# A nanobody against an HTH arsR-type domain-containing protein

A glutamate on a helix, next to a patch of leucine, valine and isoleucine, marked the binding site on this HTH arsR-type domain-containing protein from Candidatus Marsarchaeota group 1. All structures and changes in binding described here were computed, not measured.

Target: MFGETQREILGVLSQEQERRILLYLVERSSCTQKELVKYTGVSASTINSHMKRLIDARLVNAKREAQFVRYELAVEKERVLKLLIIQEFGKGLQKLYPK

Starting nanobody: QVQLQESGGGLVQAGSSLRLACAATGSISSIALTGWYRQAPGKQRGMVAIIFRSGSTLYADSVKGRFTISRDNAKNTVYLQMNSLKPEDTATYYCHALKRFSPRLFDEEYSYWGQGTQVTVSS

Folding the sequences together gives this model.
């Protein structure tokens, strides 16, 4: 069920900005584009690209609210945390412990 | 702000058990997760087991079924029960506490580490 989605998740989790956005959502439950621009310091169009990748990976949902879009996690926050922790240590382990 | 003290390490033979303890003191009310990590000489520190505030856990594949992380909230202590120890489990074991997940995991400002306890498993 998650074969293609898992590849997309691994690709997204390799990107620092997507990891930062996911951690923000873990702590805040939801956010708007404006909040993400302020948090990350990058342009709105760059945020839209990051969010598209997160939505395509089924990690984030977008909800239309009148004049703006609100983003939230599509999966339980603890599952997101577990993926991020594995990604964090997987990179380090590969560096010092070749397969 | 948060102080972590590990205990329970030692030298044991393969197949033996050990129980590590991590006692937390200080400003501990906001700790979101606690975990055990290990580092052998010349290697990068690796995750062993994590317990979330909810009680949910995460284990490295190499220790699943052998190690169990648990928490005693009355004592502010997290334990690692290590059964069926192998020589490859030899490492310094570190306790870690994390208060916040943003802006990044293991941000130095929100991460607290103990000084480590040595576990040596002889064949």
């Amino acid at each position: 069920m998650f074969g293609e989605t898992q590849r997309e998740i691994l690709g997204v989790l390799s990107q620092e900005q997507e990891r930062r956005i996911l951690l923000y959502l873990v702590e805040r439950s939801s956010c708007t584009q404006k909040e993400l621009v302020k948090y990350t310091g990058v342009s709105a169009s760059t945020i839209n690209s990051h969010m598209k990748r997160l939505i395509d990976a089924r990690l984030v949902n977008a909800k239309r609210e009148a004049q703006f879009v609100r983003y939230e996690l599509a999966v339980e926050k603890e599952r997101v945390l577990k993926l991020l922790i594995i990604q964090e240590f997987g990179k380090g382990l590969q560096k010092l412990y070749p397969k | 702000q948060v102080q972590l003290q590990e205990s329970g390490g030692g030298l044991v033979q393969a197949g033996s058990s050990l129980r590590l303890a991590c006692a937390a003191t200080g400003s501990i009310s906001s700790i979101a997760l606690t975990g055990w990590y290990r580092q052998a000489p010349g290697k990068q520190r690796g995750m062993v087991a994590i317990i979330f505030r909810s009680g949910s856990t995460l284990y490295a594949d190499s220790v699943k079924g052998r190690f169990t992380i648990s928490r005693d909230n009355a004592k502010n202590t997290v334990y690692l029960q290590m059964n069926s120890l192998k020589p490859e489990d030899t490492a310094t074991y570190y306790c870690h506490a994390l208060k916040r997940f943003s802006p990044r995991l293991f941000d130095e400002e929100y991460s607290y580490w103990g000084q480590g306890t040595q576990v040596t498993v002889s064949s």

Numbering is sequential along each chain rather than by an antibody scheme. Initially, the binder's CDR3 hydrogen-bonded to that glutamate, target E27, while CDR2 lay against target E78, L81, K82, I85 and I86. Framework residues Y37 and M47 packed on target F89. Each variant was made from, and compared with, the parent sequence, meaning the best design up to that point.

## The CDR2 and CDR3 contacts

The first variant combined L58->Y, F101->N, S102->R and P103->Q. Binder L58 had rested on target K82, I85 and I86, and F101 on V26, E27 and L81. Binder F101 and S102 had hydrogen-bonded to target E27, and the P103 backbone to Y39. On this prediction, the changes would make binding much weaker. No reliable pose emerged, perhaps because so much of the interface was altered at once.

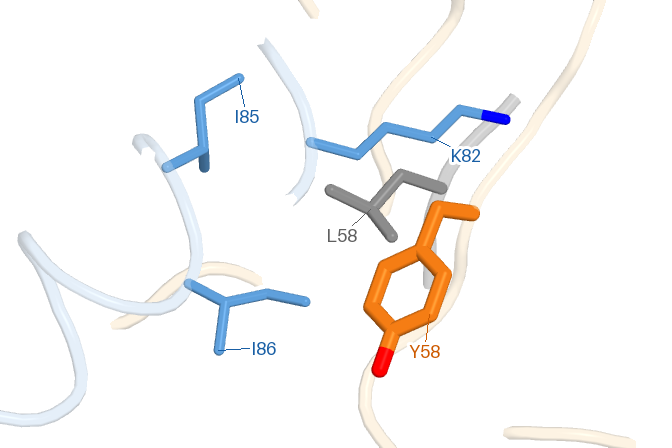
L58->Y beside target K82, I85 and I86, with the old side chain gray, the new one orange and target residues blue. These views use one predicted model apiece and draw its polar contacts as dashes; the text counts only contacts that most of the models share.

L33->A, S56->N and L98->A came next. Binder L33 had grazed target I85, S56 had hydrogen-bonded to K82, and L98 had no steady partner. Together they made for a worse predicted binder. The complex could not be placed with confidence, leaving the cause unclear.

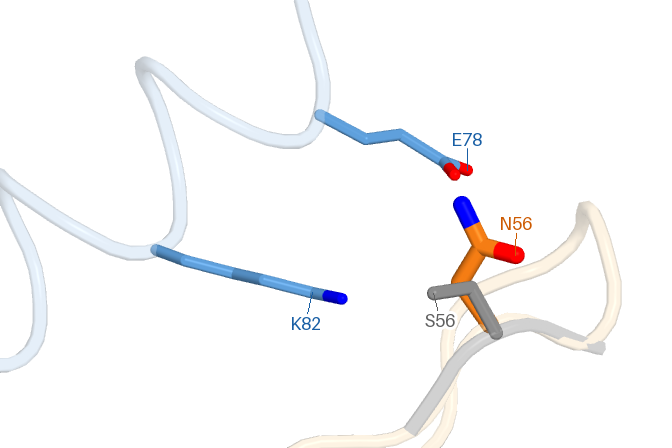
S56->N with target E78 and K82.

I50->V shortened a CDR2 side chain lying on target I85, while F101->I and S102->V replaced the residues holding target E27. Predicted binding worsened sharply. The pose was uncertain, although valine necessarily lacked the hydroxyl that serine had offered the glutamate.

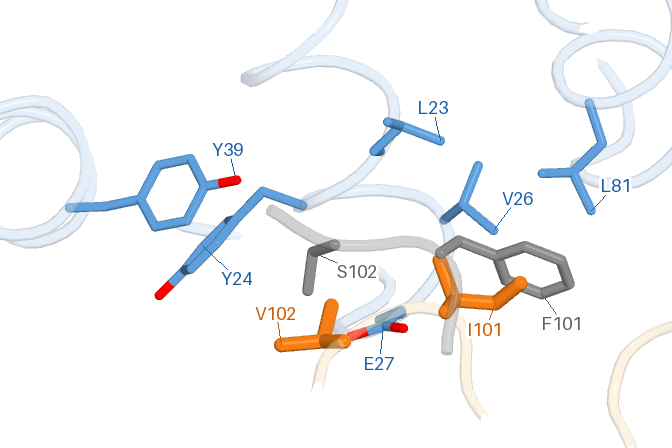
F101->I and S102->V near target L23, V26, E27 and L81.

S102->H, P103->A and F106->M altered CDR3 residues that had contacted target L23 and E27, Y39, and E88 and F89, respectively. In this variant, the modelled association was weaker than in the parent sequence. The hydrogen bonds from binder positions 102 and 103 disappeared, and M106 kept only target F89. Binder F101 gained packing on target L23, apparently too little to compensate.

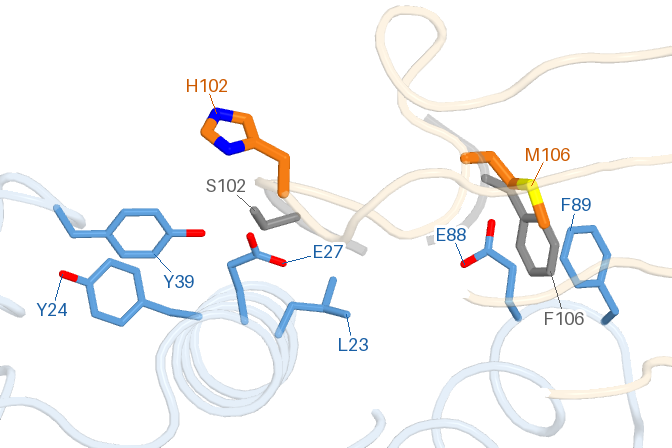
S102->H and F106->M with target L23, E27, E88 and F89.

S56->G, F101->P and P103->M replaced residues hydrogen-bonded to target K82, E27 and Y39, respectively. Predicted affinity was far lower. No dependable pose was obtained, but relocating a proline may have reshaped CDR3.

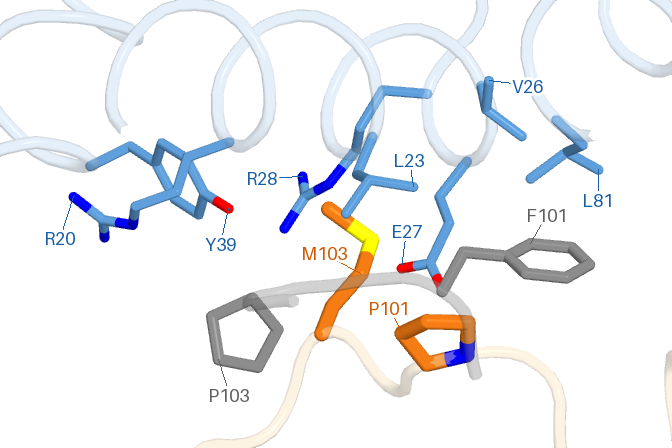
F101->P and P103->M near target L23, V26, E27 and Y39.

F101->V alone removed the ring lying on target V26, E27 and L81. By prediction, this would weaken binding. The binder had no clear placement, suggesting that the ring helped seat this version of the loop.

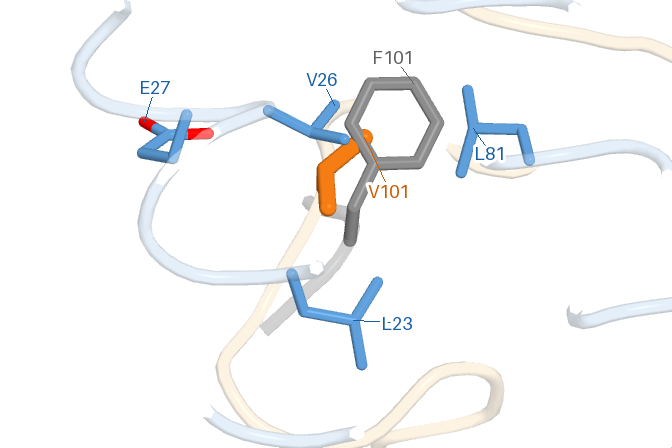
F101->V with target L23, V26, E27 and L81.

F101->V was then joined by L98->A, at a position without steady contact, and F106->Y, whose ring had lain on target E88 and F89. The combination made for a better predicted binder and became the parent sequence. In a shifted pose, binder V101 packed on target K77, E78 and L81, with a backbone hydrogen bond to K77. Binder Y106 reached target L93, and P103 settled on L23, V26 and E27. Since valine alone had fared worse, the gain presumably depended on one or both accompanying changes.

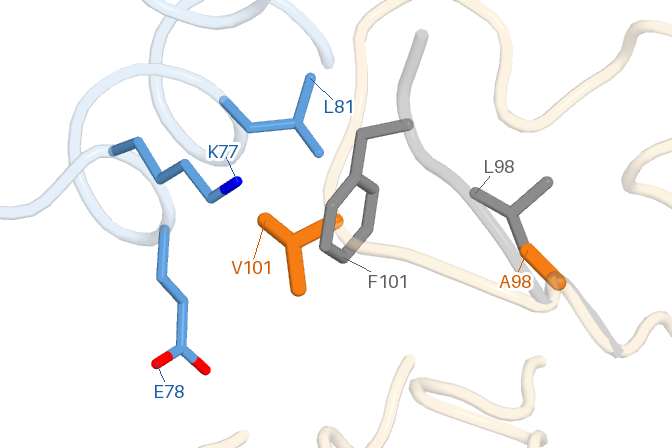
F101->V and L98->A with target K77, E78 and L81.

I50->K, F52->L and Y106->F followed. Binder I50 had been brushing target I85, F52 packing on E78 and K82, and Y106 on L93. Computed binding deteriorated greatly, and no pose was trustworthy. A charge beside the nonpolar target I85 may have been costly, though it was not tested alone.

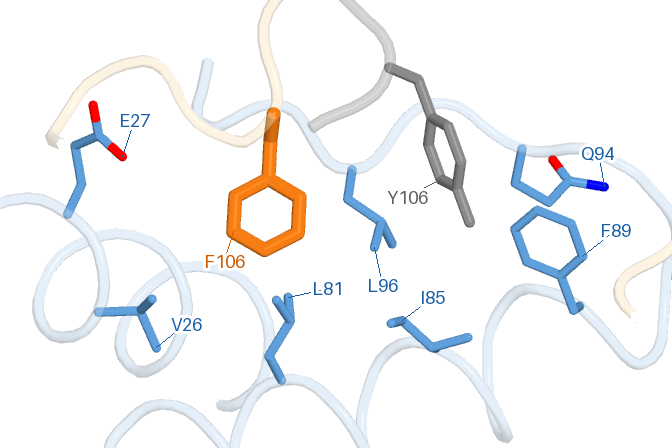
Y106->F with target residues including I85, F89 and L96.

## CDR3 and its surroundings

E108->P replaced a CDR3 glutamate that had no steady target contact. The modelled association was stronger than in the parent sequence, and the change was carried forward. Binder P108 only skimmed target K99, but the pose moved: F52 gained packing on target L81 and I85, and V101 left K77 and E78 for L23 and E27. The benefit was probably indirect, from stiffening the loop or removing a charge.

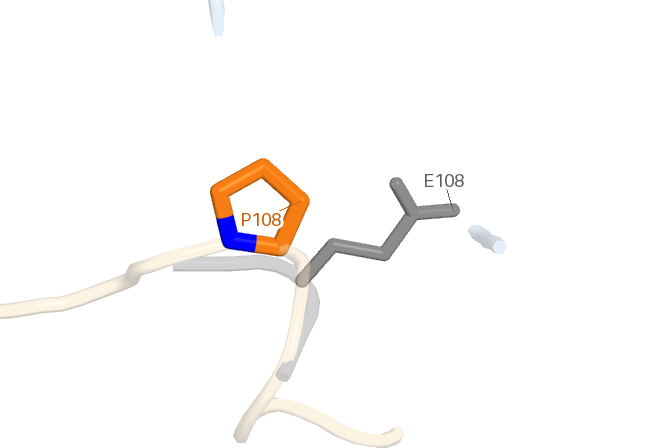
E108->P, with no target residue close enough to be drawn.

L58->V, R100->H and V101->R were combined. Binder L58 had covered target K82, I85 and I86, R100 had grazed E27, and V101 had packed on L23, E27 and L81. Predicted affinity fell steeply. The binder slid, taking V58 to target K77, E78 and L81, and M47 from F89 to I85. Binder R101 only brushed target R20 and Y39, plausibly because a long charged side chain suited the leucines poorly.

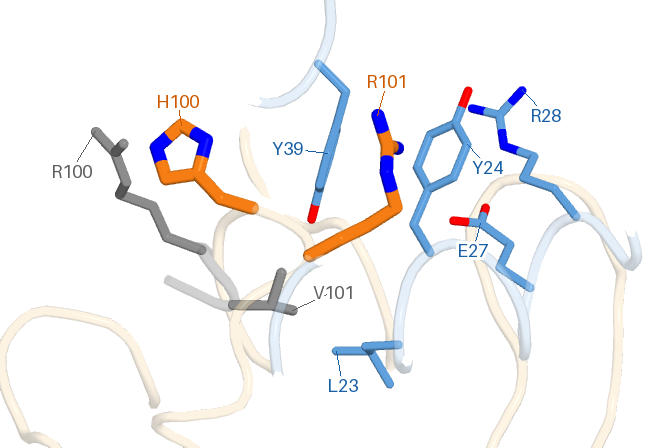
V101->R and R100->H near target L23, E27 and Y39.

The next variant carried R100->K, P103->F, Y106->N and P108->Q. Binder Y106 had packed on target E88 and L96, while the other residues made only glancing contacts. These changes would, as predicted, make binding much weaker. No reliable pose emerged, and losing both prolines and an aromatic ring may have unsettled CDR3.

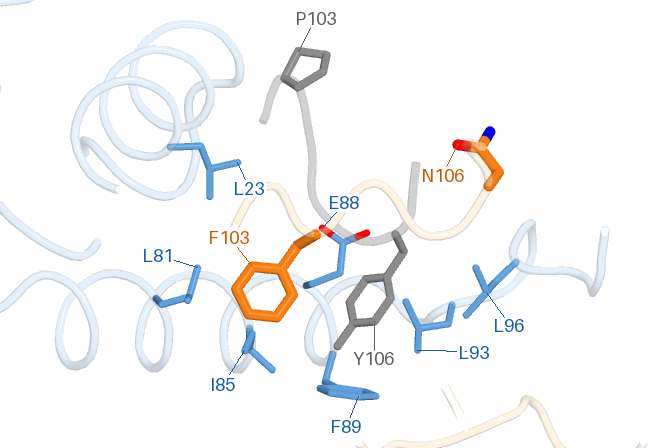
Y106->N and P103->F near target L23, E88, F89 and L96.

V101->Y, R104->I, P108->Q and E109->Q were tried together. Binder V101 had sat against target L23, E27 and L81, R104 had grazed L23, P108 had grazed K99, and E109 had no steady partner. The result was a far worse predicted binder. In the altered pose, binder Y101 packed only on target V26, and L105 lost I85. Binder Q108 gained a hydrogen bond to target L96 and packing on L96 and Y97, which seemingly could not replace the central contacts.

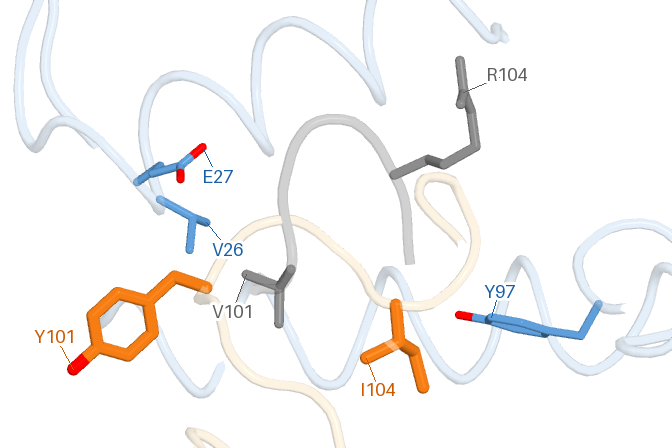
V101->Y and R104->I with target V26, E27 and Y97.

## Across the helical face

L33->W, I50->V and S56->K changed CDR1 and CDR2. Binder L33 had brushed target L81 and I85, I50 had packed on I85, and S56 had hydrogen-bonded to E78. Predicted binding worsened greatly. Binder W33 packed on target L81 and K56 formed a salt bridge with E76, but V50 hardly reached I85. Binder S102 also lost a hydrogen bond to target E27, and Y106 and W113 left L96. These losses apparently outweighed the new charge pair.

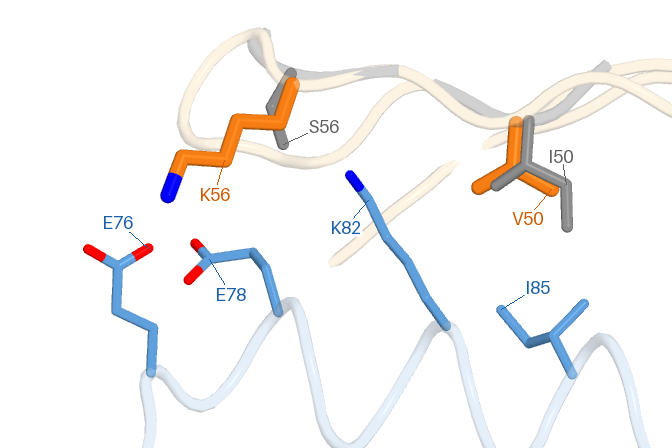
S56->K and I50->V with target E76, E78, K82 and I85.

V101->F alone restored the original ring where valine had contacted target L23, E27 and L81. The modelled association was much weaker than in the parent sequence. The pose shifted, binder F101 kept only target L23, and S102 lost its hold on L23 and E27. The ring that had served the starting loop seemed too bulky for the remodelled one.

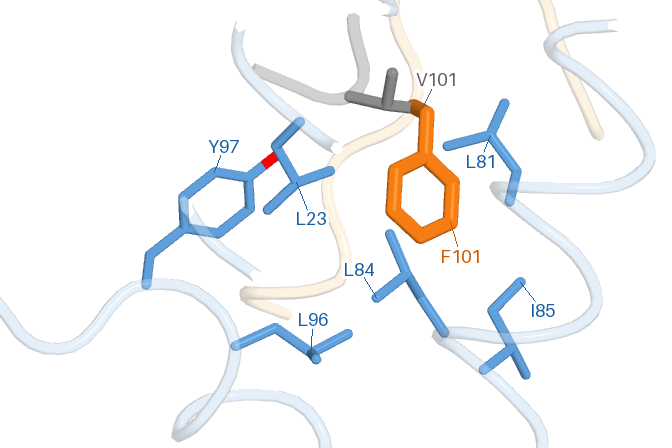
V101->F near target L23, L81, L84 and I85.

P103->I, L105->F, Y106->R and P108->I again removed both lightly contacting prolines. Binder L105 had nestled against target L23, L84 and I85, and Y106 against E88 and L96. Predicted affinity was far lower. Without a credible pose, crowding at position 105 could not be distinguished from a change in loop shape.

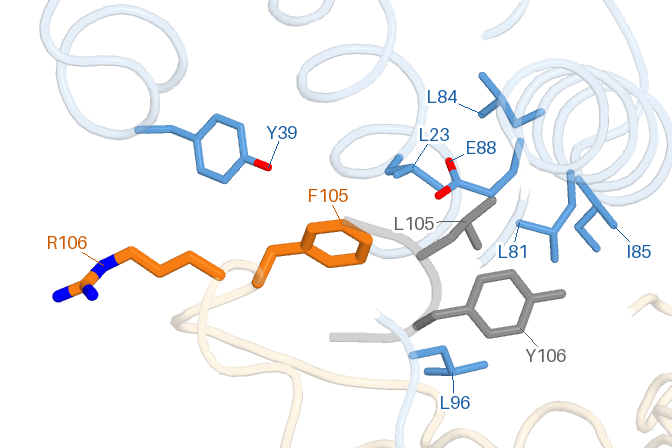
L105->F and Y106->R near target L23, L84, I85 and E88.

T57->L changed a CDR2 residue whose backbone had hydrogen-bonded to target K82. On this prediction, it would weaken binding. That bond survived, and binder S56 gained one to K82, but the pose shifted and V101 lost target L23 and E27. The contacts did not explain how the leucine caused this movement.

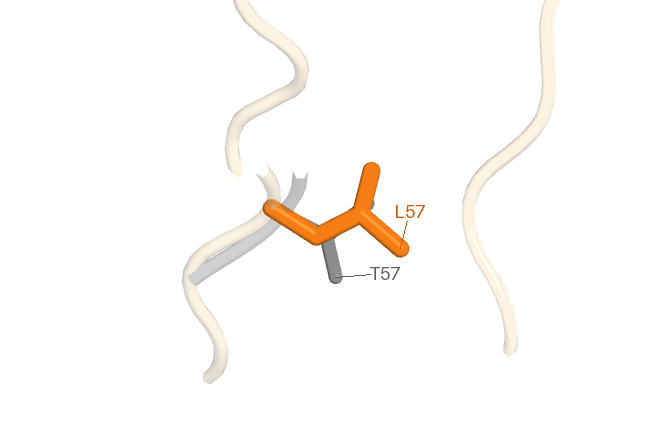
T57->L, with no target residue close enough to be drawn.

A32->L, R53->K and K99->N changed residues without steady contacts, while S102->G removed a side chain that had packed on target L23 and hydrogen-bonded to E27. This made for a better predicted binder and was retained. Binder L32 packed on target L81, K53 brushed E78, and N99 stayed out of contact. Binder G102 lost the bonds to target E27, which now formed a salt bridge with R100, and Y106 and W113 left target L96. The added packing and charge pairing may have offset these losses, but no change was isolated.

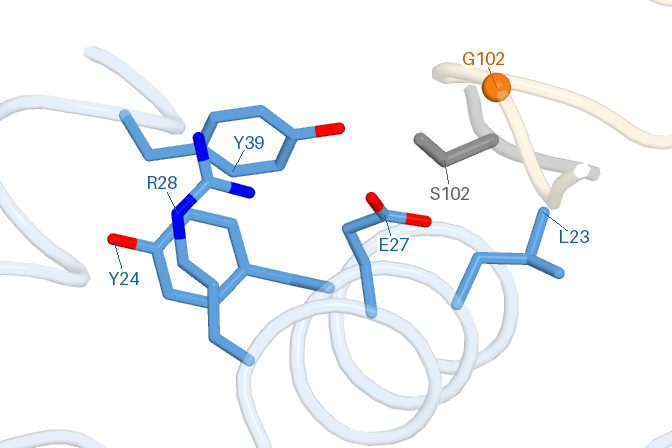
S102->G with target L23, Y24, E27, R28 and Y39.

## The resulting interface

That last variant was the best overall, carrying A32->L, R53->K, L98->A, K99->N, F101->V, S102->G, F106->Y and E108->P. It was predicted to bind far better than the starting design, with moderate confidence in the interface.

Final nanobody: QVQLQESGGGLVQAGSSLRLACAATGSISSILLTGWYRQAPGKQRGMVAIIFKSGSTLYADSVKGRFTISRDNAKNTVYLQMNSLKPEDTATYYCHAANRVGPRLYDPEYSYWGQGTQVTVSS

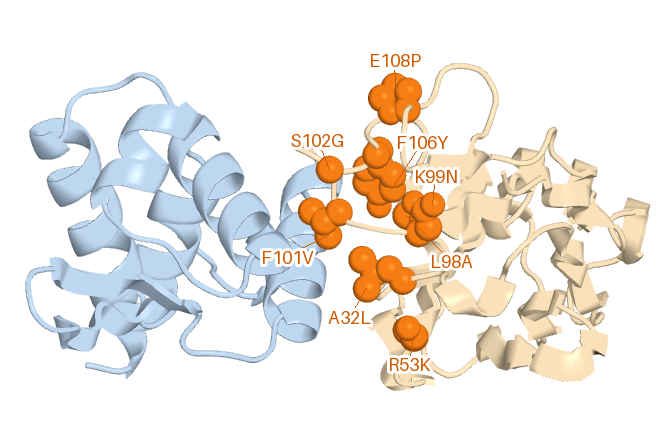
The final complex, with the target pale blue, the binder pale orange and side chains that differ from the start as orange spheres.

The predictions favored nonpolar coverage of the target's helical face. Binder L32, I50, F52 and L58 covered the stretch from target L81 to I86, V101 and L105 met L23 and its neighbors, and Y37, M47 and Y106 surrounded F89. Polar contacts bordered this core: binder S54 and S56 with target E78, the T57 backbone with K82, R100 with E27, and D61 with K95.

In the remodelled CDR3, the predictions favored compact valine at position 101 and proline at 108, and the serine at 102 proved dispensable in the final combination. They disfavored a ring at 101 in that loop and leucine at 57. Less certainly, since the changes came in groups, they argued against charges facing the nonpolar patch, shortening binder I50 or L58, and trading central packing for contacts at the rim.